A methionine on a helix marks the site in question, where helices and loops meet on an anti-sigma factor antagonist from Lachnospiraceae. The binder is a nanobody, numbered sequentially along its chain. All structures here are computed, and every effect on binding is a judgement from a modelled interface, not a measurement.

Target: MEQFQVKGRTLVIRMPKELDHHTTGQIPGIADRMIGEKNIQRIEFDFRDTGFMDSSGIGVIMGRYQKLRLLGGSVAVTHVSDRIWRILHLAGVTKVIEVEKERNWKESK

Starting nanobody: EVQLVESGGGVVQPGGSLRLSCVASRIIIENSLMAWYRQTPGNQRDWLATILSAFLPFYADSVKGRFTVSRDNAKNTVYLQMNSLRPEDTALYYCRDVSNDYWGQGTLVTVSS

Backbone model:
Amino acid sequence: MEQFQVKGRTLVIRMPKELDHHTTGQIPGIADRMIGEKNIQRIEFDFRDTGFMDSSGIGVIMGRYQKLRLLGGSVAVTHVSDRIWRILHLAGVTKVIEVEKERNWKESK
Amino acid sequence: EVQLVESGGGVVQPGGSLRLSCVASRIIIENSLMAWYRQTPGNQRDWLATILSAFLPFYADSVKGRFTVSRDNAKNTVYLQMNSLRPEDTALYYCRDVSNDYWGQGTLVTVSS
Repeated sequence: MEQFQVKGRTLVIRMPKELDHHTTGQIPGIADRMIGEKNIQRIEFDFRDTGFMDSSGIGVIMGRYQKLRLLGGSVAVTHVSDRIWRILHLAGVTKVIEVEKERNWKESK
Repeated sequence: EVQLVESGGGVVQPGGSLRLSCVASRIIIENSLMAWYRQTPGNQRDWLATILSAFLPFYADSVKGRFTVSRDNAKNTVYLQMNSLRPEDTALYYCRDVSNDYWGQGTLVTVSS
């Protein structure tokens, strides 16, 4: 049950059940430290457990997106529910980063 | 009752600049996720830029580096500074309160010689 897992140059972050100003807490600080210390090129925000997100959650995602873009890296959001996808889509996030629904890998063919 | 009112549109030559404003009434947008869109005839509205309540902006590739979104919470206003305008930027520009799902009426920008 690792919230932060490094797989090669990819940092996978398991997001909490509710992602808001209360629960975003240490995620930005830990992620930013690991980008530097582990030479991370890609962050994947894994939303498989996440049922709720507000603008604080979008800030976490987009803050890391902008940081990694300056370093030539990338960000993806994975395993999102239909509800979370809609929030990200309406905010324009799906236009600038890869966002995969929980069922996207069934439709990728 | 709730209104988002865009202004600042007009006619400008290629390479020129315009600053759009979106003033909100009957709602406080300080904590809202605010966005700008544009629309050309026969097409759906295209997302351009979003600014979070913490002043973190992000942009569509087509406008990155030329457009800047900002907000002034004391004036309950969001801005879109448009530089290096091109004829293809000709469109009706809308602001949107994404958090509360309100749209403005739009302001027309025409870029032509």

Each candidate carries substitutions in the nanobody and is compared with the baseline, the best design so far.

Is there any predicted benefit from T50L+L56H+F58L+V98T? In CDR2, Thr50 hydrogen-bonds to the backbone of target Ala91, Leu56 rests on target Gly59 and Met62, and Phe58 covers target Met62, Ala91, Gly92 and Val93. Val98 in CDR3 meets target Leu90.

None, and the expected loss is large. The candidate has no reliable pose. Removing a hydroxyl while altering hydrophobic contacts may disturb too much, though no single substitution can be blamed.

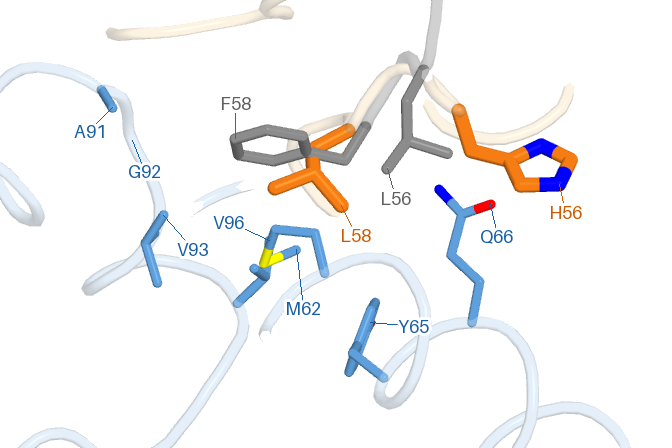
F58L and L56H on the baseline pose near target Met62, Gln66 and Val93, with old side chains gray, new ones orange and target residues blue. Only one of the repeated predictions is pictured each time, with dashes for its possible hydrogen bonds; a bond that most other predictions lack is treated as absent in the text.

How does L52M+L56Y affect modelled recognition of the target? Both leucines belong to CDR2, with Leu52 against target Ile58 and Leu56 against target Gly59 and Met62.

Predicted recognition suffers badly, and the nanobody cannot be placed with confidence. A longer side chain and a bulkier one may together crowd this helix.

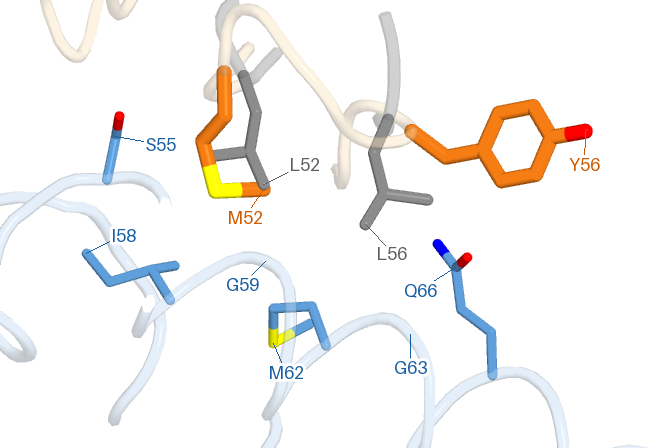
L52M and L56Y beside target Ile58, Gly59 and Met62.

If P57T were the only difference from the baseline, would predicted binding remain the same? Pro57, in CDR2, hydrogen-bonds through its backbone to target Gln66.

No, it is expected to increase, and this candidate becomes the baseline. Thr57 keeps the bond. Framework Trp47 gains contact with target Ala91 and CDR3 Arg96 with target Leu90, while Leu52 slips off target Ile58. Losing proline's ring may let the loop settle differently.

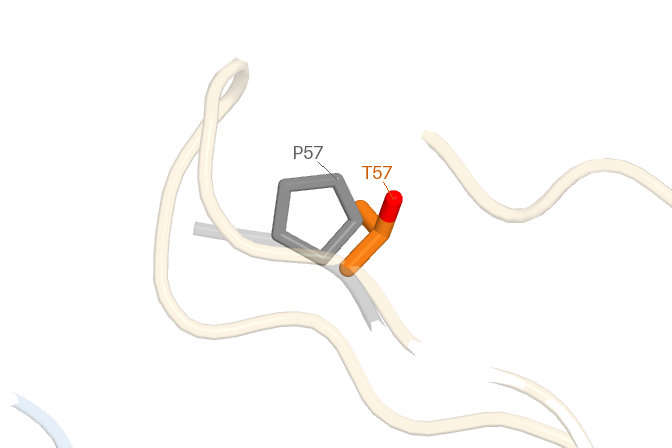
P57T, with no target residue near enough to be drawn.

Should I expect S32A+F55A+L56F+T57I to leave binding intact, or change it? Ser32 in CDR1 has no lasting target contact. In CDR2, Phe55 grazes target Gln66, Thr57 bonds to it through the backbone, and Leu56 lies on target Gly59 and Met62.

Expect a large change for the worse, with no dependable pose. A ring at position 56 may fit poorly, but the other substitutions could equally be responsible.

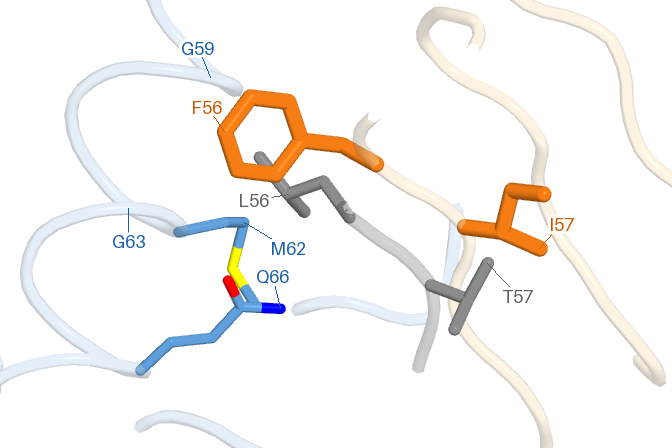
L56F and T57I near target Gly59, Met62 and Gln66.

Does L52R+F58W strengthen predicted binding? Leu52 now only brushes target Ser55 and Gly59, while Phe58 covers target Met62, Ala91, Gly92 and Val93.

No, modelled binding gets much weaker, and no convincing complex emerges. Arginine brings charge toward a largely nonpolar surface, and tryptophan may be too broad for the space phenylalanine occupies.

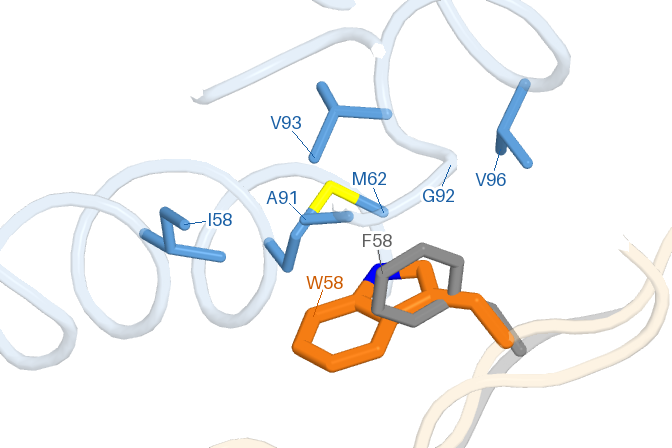
F58W on the baseline pose among target Ile58, Met62, Ala91 and Val93.

Is any binding benefit expected from L52T+S53G? Leu52 lies loosely by target Ser55 and Gly59, and its CDR2 neighbour Ser53 makes no steady contact.

Yes, a predicted benefit, and both substitutions carry forward. Thr52 and Phe58 now pack against target Ile58, and the Gly53 backbone hydrogen-bonds to target Ser55. A shorter side chain next to a flexible glycine plausibly lets the loop approach the helix, though their shares cannot be separated.

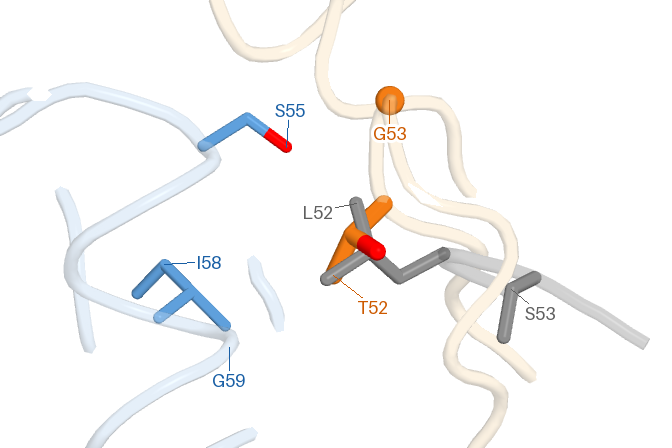
L52T and S53G beside target Ser55, Ile58 and Gly59.

What does T52R+F58Y do to predicted recognition? Thr52 touches target Ile58, as does Phe58, which also spans target Met62, Ala91, Gly92 and Val93.

Recognition suffers greatly in the prediction, which yields no trustworthy pose. Arginine again accompanies an enlarged ring, so it remains unclear whether the long charged chain, the added hydroxyl or both are at fault.

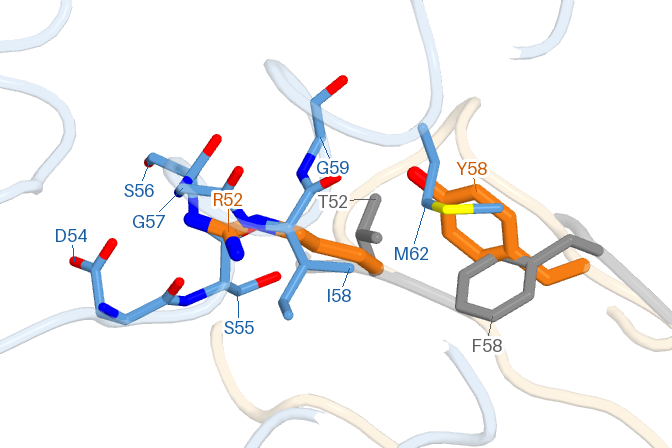
F58Y and T52R on the baseline pose near target Ser55, Ile58 and Met62.

With L33I+A54G as the only difference, would modelled binding stay the same? Leu33 in CDR1 sits against target Ile58 and Ala91, while Ala54 in CDR2 has no regular partner.

No, it is predicted to increase, making this the new baseline. Ile33 packs on target Ser55 and Ile58, and Gly54 skims that serine. In CDR3, Val98 reaches target Ala91 and Asp101 forms a salt bridge with target Arg86. The different branching and a more pliable loop may together seat the nanobody better.

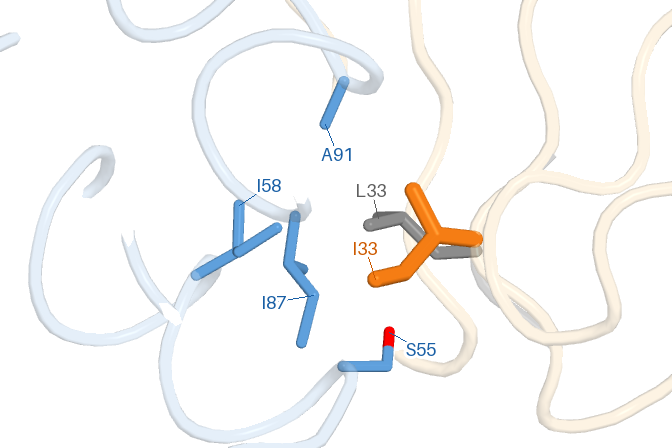
L33I among target Ser55, Ile58, Ile87 and Ala91.

Should I expect L56A+Y59F to preserve binding or alter it? Leu56 covers target Gly59 and Met62, and Tyr59, also in CDR2, lightly touches target Val96.

Expect it to alter for the worse. Ala56 only grazes target Gly59, Phe59 keeps the same faint contact, and the salt bridge from Asp101 to target Arg86 disappears. Alanine is probably too short to reach the methionine.

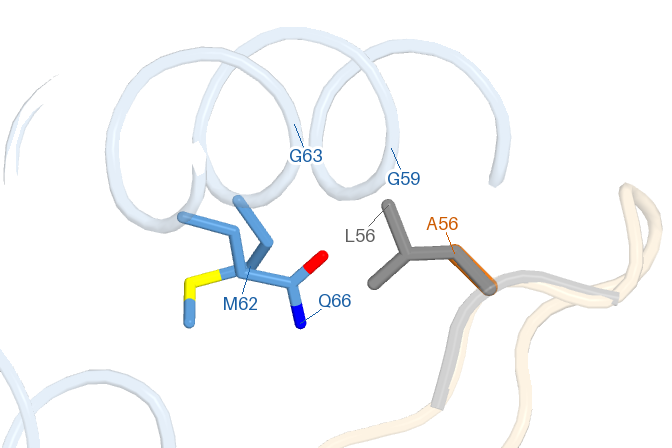
L56A near target Gly59, Met62 and Gln66.

Does T52L strengthen the modelled interaction? Thr52 rests on target Ile58.

No, predicted binding gets far weaker. Leu52 touches target Ser55 and Ile58, but Ile33 loses target Ile58, Thr50 stops packing on target Ala91, and Gly53 loses its bond to target Ser55. In this version of the loop, the larger side chain seems to make its own contacts at its neighbours' expense.

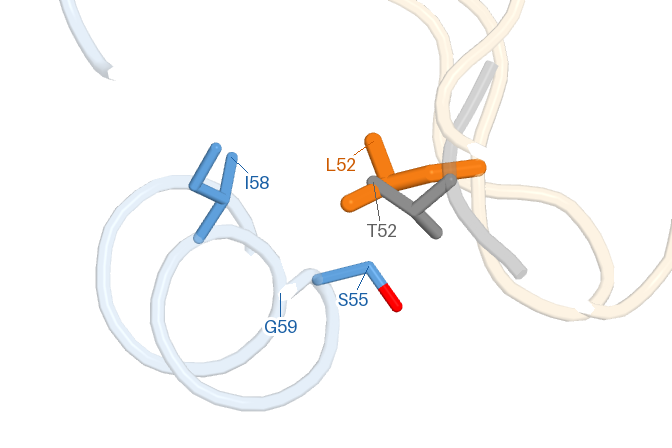
T52L beside target Ser55, Ile58 and Gly59.

Is there any predicted gain from T57N+F58S+R96K+D101N? Thr57 bonds to target Gln66, and Phe58 covers the hydrophobic patch around target Met62. Arg96 packs on target Leu90 near the like charge of target Arg86, with which Asp101 pairs.

None, as the set is a serious liability in the prediction. The pose shifts. Ser58 bonds to the backbone of target Leu90, and the other new residues find no steady partner. In CDR1, Glu30 and Asn31 bond to target Ser55, and Asn31 meets target His21. However, framework Tyr37 and Trp47 lose their bonds to the backbones of target Leu90 and Ala91. The new polar contacts apparently cannot replace the lost anchors.

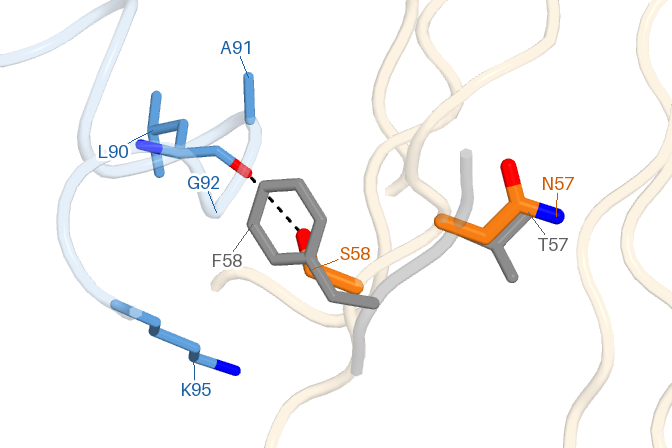
F58S and T57N, with the baseline laid onto the new pose, near target Leu90, Ala91, Gly92 and Lys95.

Could you help me understand how T52H affects modelled recognition? Thr52 is in contact with target Ile58.

Predicted recognition suffers severely, leaving no reliable pose. This substitution is alone, so the loss is its own. A rigid, polar ring probably fits badly between the loop and the helix.

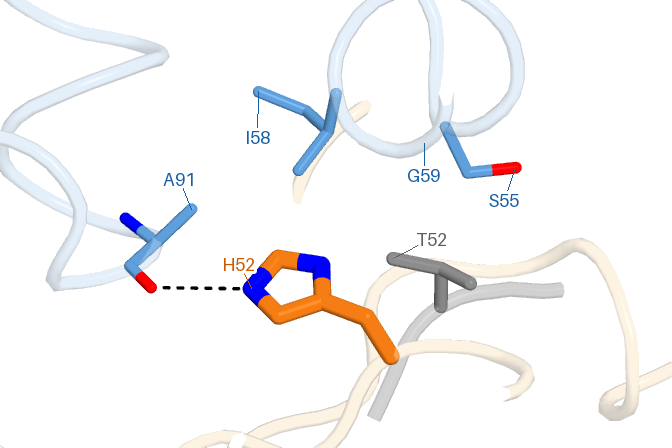
T52H near target Ser55, Ile58, Gly59 and Ala91.

If only L56E+F58L differed from the baseline, would predicted binding hold? Leu56 lies on target Gly59 and Met62, and Phe58 spans target Ile58, Met62, Ala91, Gly92 and Val93.

No, it is expected to decrease. Glu56 keeps the leucine's partners, and Thr52 gains target Met62. Leu58 holds target Met62 and Val93 but trades the rest for target Tyr65 and Val96. Val98 loses target Ala91, and the Asp101 salt bridge breaks. Leucine may bridge the patch less well than a flat ring, and glutamate's charge may add a cost.

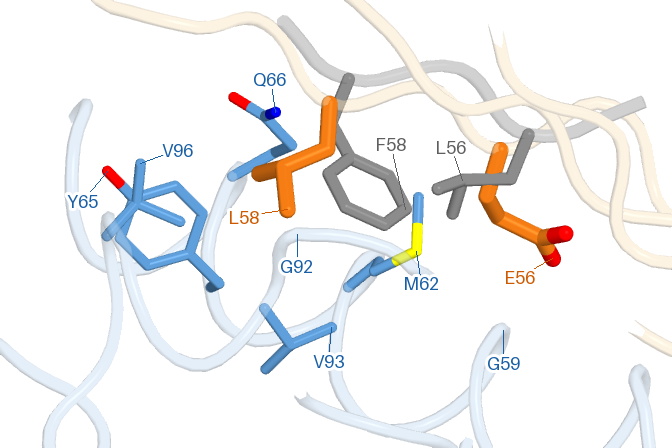
F58L and L56E near target Gly59, Met62, Tyr65 and Val93.

Should I expect I28N+I29V+N31S+F55G to leave binding intact? In CDR1, Ile28 and Ile29 have no stable target contact and Asn31 grazes target Ser55. Phe55 in CDR2 now has no steady partner.

Yes, predicted binding is essentially intact, and the baseline stands. The new residues are just as uninvolved, while Leu56 exchanges target Gly59 for target Gln66. These positions probably lie too far toward the edge to matter much here.

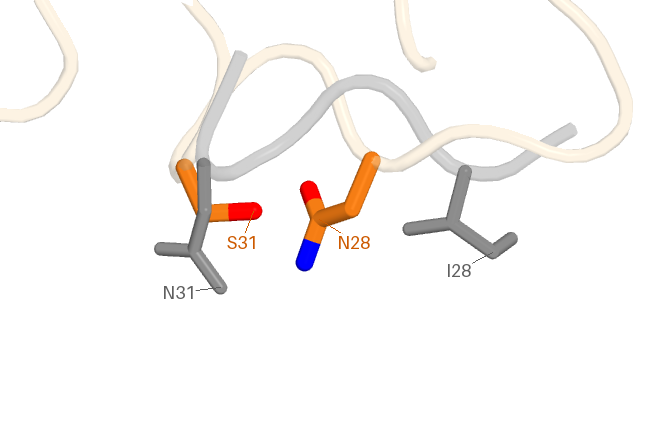
N31S and I28N, with no target residue close enough to appear.

Does N31S+T52L+F55G+N100R strengthen computed binding? Asn31 brushes target Ser55 and Thr52 packs on target Ile58. Neither Phe55 nor Asn100, in CDR3, has a lasting contact.

Yes, it strengthens predicted binding and becomes the baseline. Leu52 packs on target Ile58, Ser31 only skims target Ser55, Gly55 and Arg100 have no steady partners, and Leu56 loses target Gly59. These contacts do not explain the gain. T52L alone was very costly, so its surroundings evidently matter. Perhaps Gly55 lets the loop accommodate leucine, but no candidate isolates that effect.

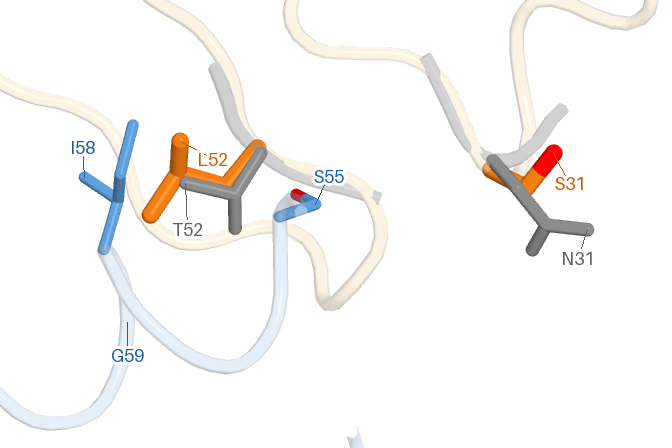
T52L and N31S near target Ser55, Ile58 and Gly59.

Is any benefit predicted from V98Y? Val98 in CDR3 nestles against target Leu90 and Ala91.

None, and the expected penalty is large. Tyr98 packs on target Ile87 instead. Trp47 loses its bond to the backbone of target Ala91, Phe58 leaves target Ile58, and Arg96 leaves target Leu90. The ring seems too big for the valine's place and may lever the surfaces apart.

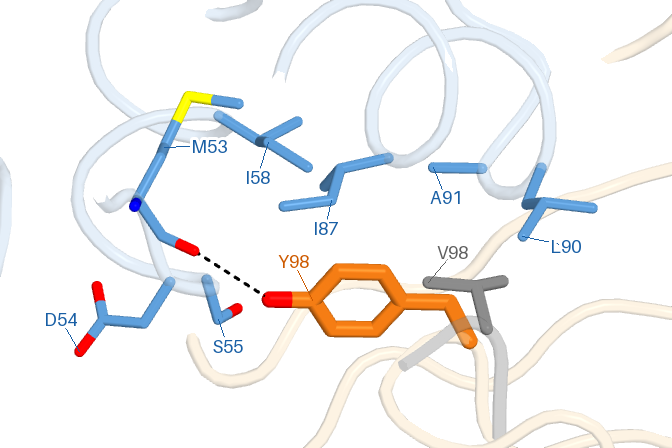
V98Y among target Ile58, Ile87, Leu90 and Ala91.

What is the effect of I33F+L52M+G53E+L56V on modelled recognition? Ile33 touches target Ser55 and Ile58, Leu52 shares that isoleucine, Gly53 bonds through its backbone to target Ser55, and Leu56 meets target Met62 and Gln66.

Predicted recognition suffers heavily, and no credible pose is found. Added bulk and charge near target Ser55 and Ile58 may obstruct the approach, though the individual effects are unresolved.

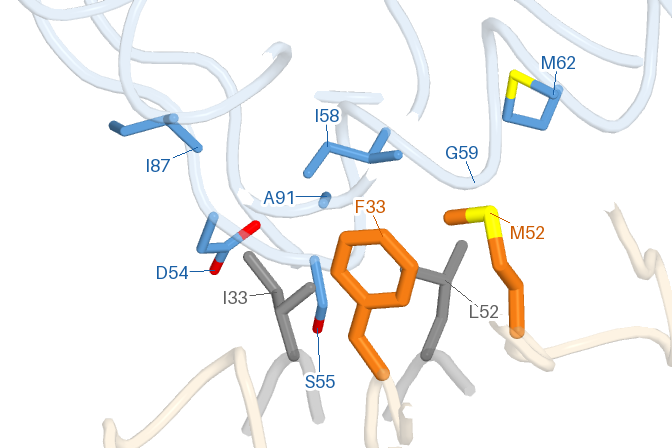
I33F and L52M near target Ser55, Ile58, Met62 and Ala91.

The best design overall carries N31S+L33I+S53G+A54G+F55G+P57T+N100R, with position 52 back at leucine. Its predicted binding is far better than that of the starting nanobody, and its modelled interface is confident.

Final nanobody: EVQLVESGGGVVQPGGSLRLSCVASRIIIESSIMAWYRQTPGNQRDWLATILGGGLTFYADSVKGRFTVSRDNAKNTVYLQMNSLRPEDTALYYCRDVSRDYWGQGTLVTVSS

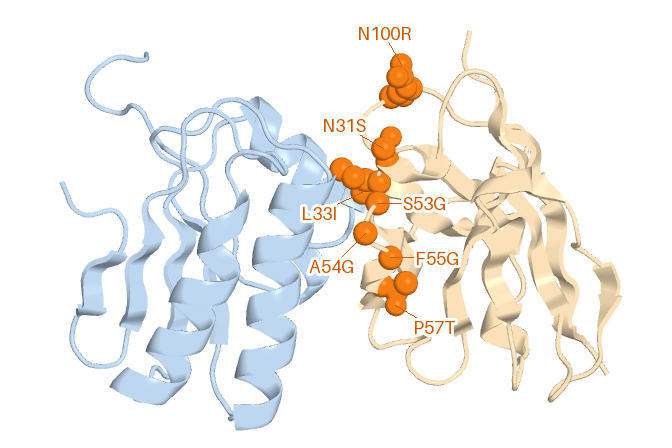
The final complex, with the target pale blue, the nanobody pale orange and side chains that differ from the start as orange spheres.

So what does this target want from a binder? The predictions favor a close hydrophobic fit. Nanobody Phe58 spans target Ile58, Met62 and Ala91 through Val93, with Leu56 on target Met62 and Gln66. Every candidate replacing either residue fares worse, although always with other substitutions present. Nanobody Ile33 and Leu52 cover target Ile58, while compact Val98 and the chain of Arg96 meet target Leu90.

The predictions also favor keeping the hydrogen bonds around this core. Nanobody Tyr37, Trp47 and Thr50 bond to the backbone of target Leu90 or Ala91, and Trp47 also packs against target Gly92, Lys95 and Val96. The backbones of nanobody Gly53 and Thr57 reach target Ser55 and Gln66. A glycine-rich CDR2 is favored, with threonine over proline at position 57 and, depending on the surrounding residues, threonine or leucine at 52.

The things to avoid are histidine at nanobody position 52 and tyrosine at 98, each costly by itself in the predictions. The combined substitutions also argue, less directly, against arginine at 52, rings or alanine at 56, and enlarging or shrinking the phenylalanine at 58.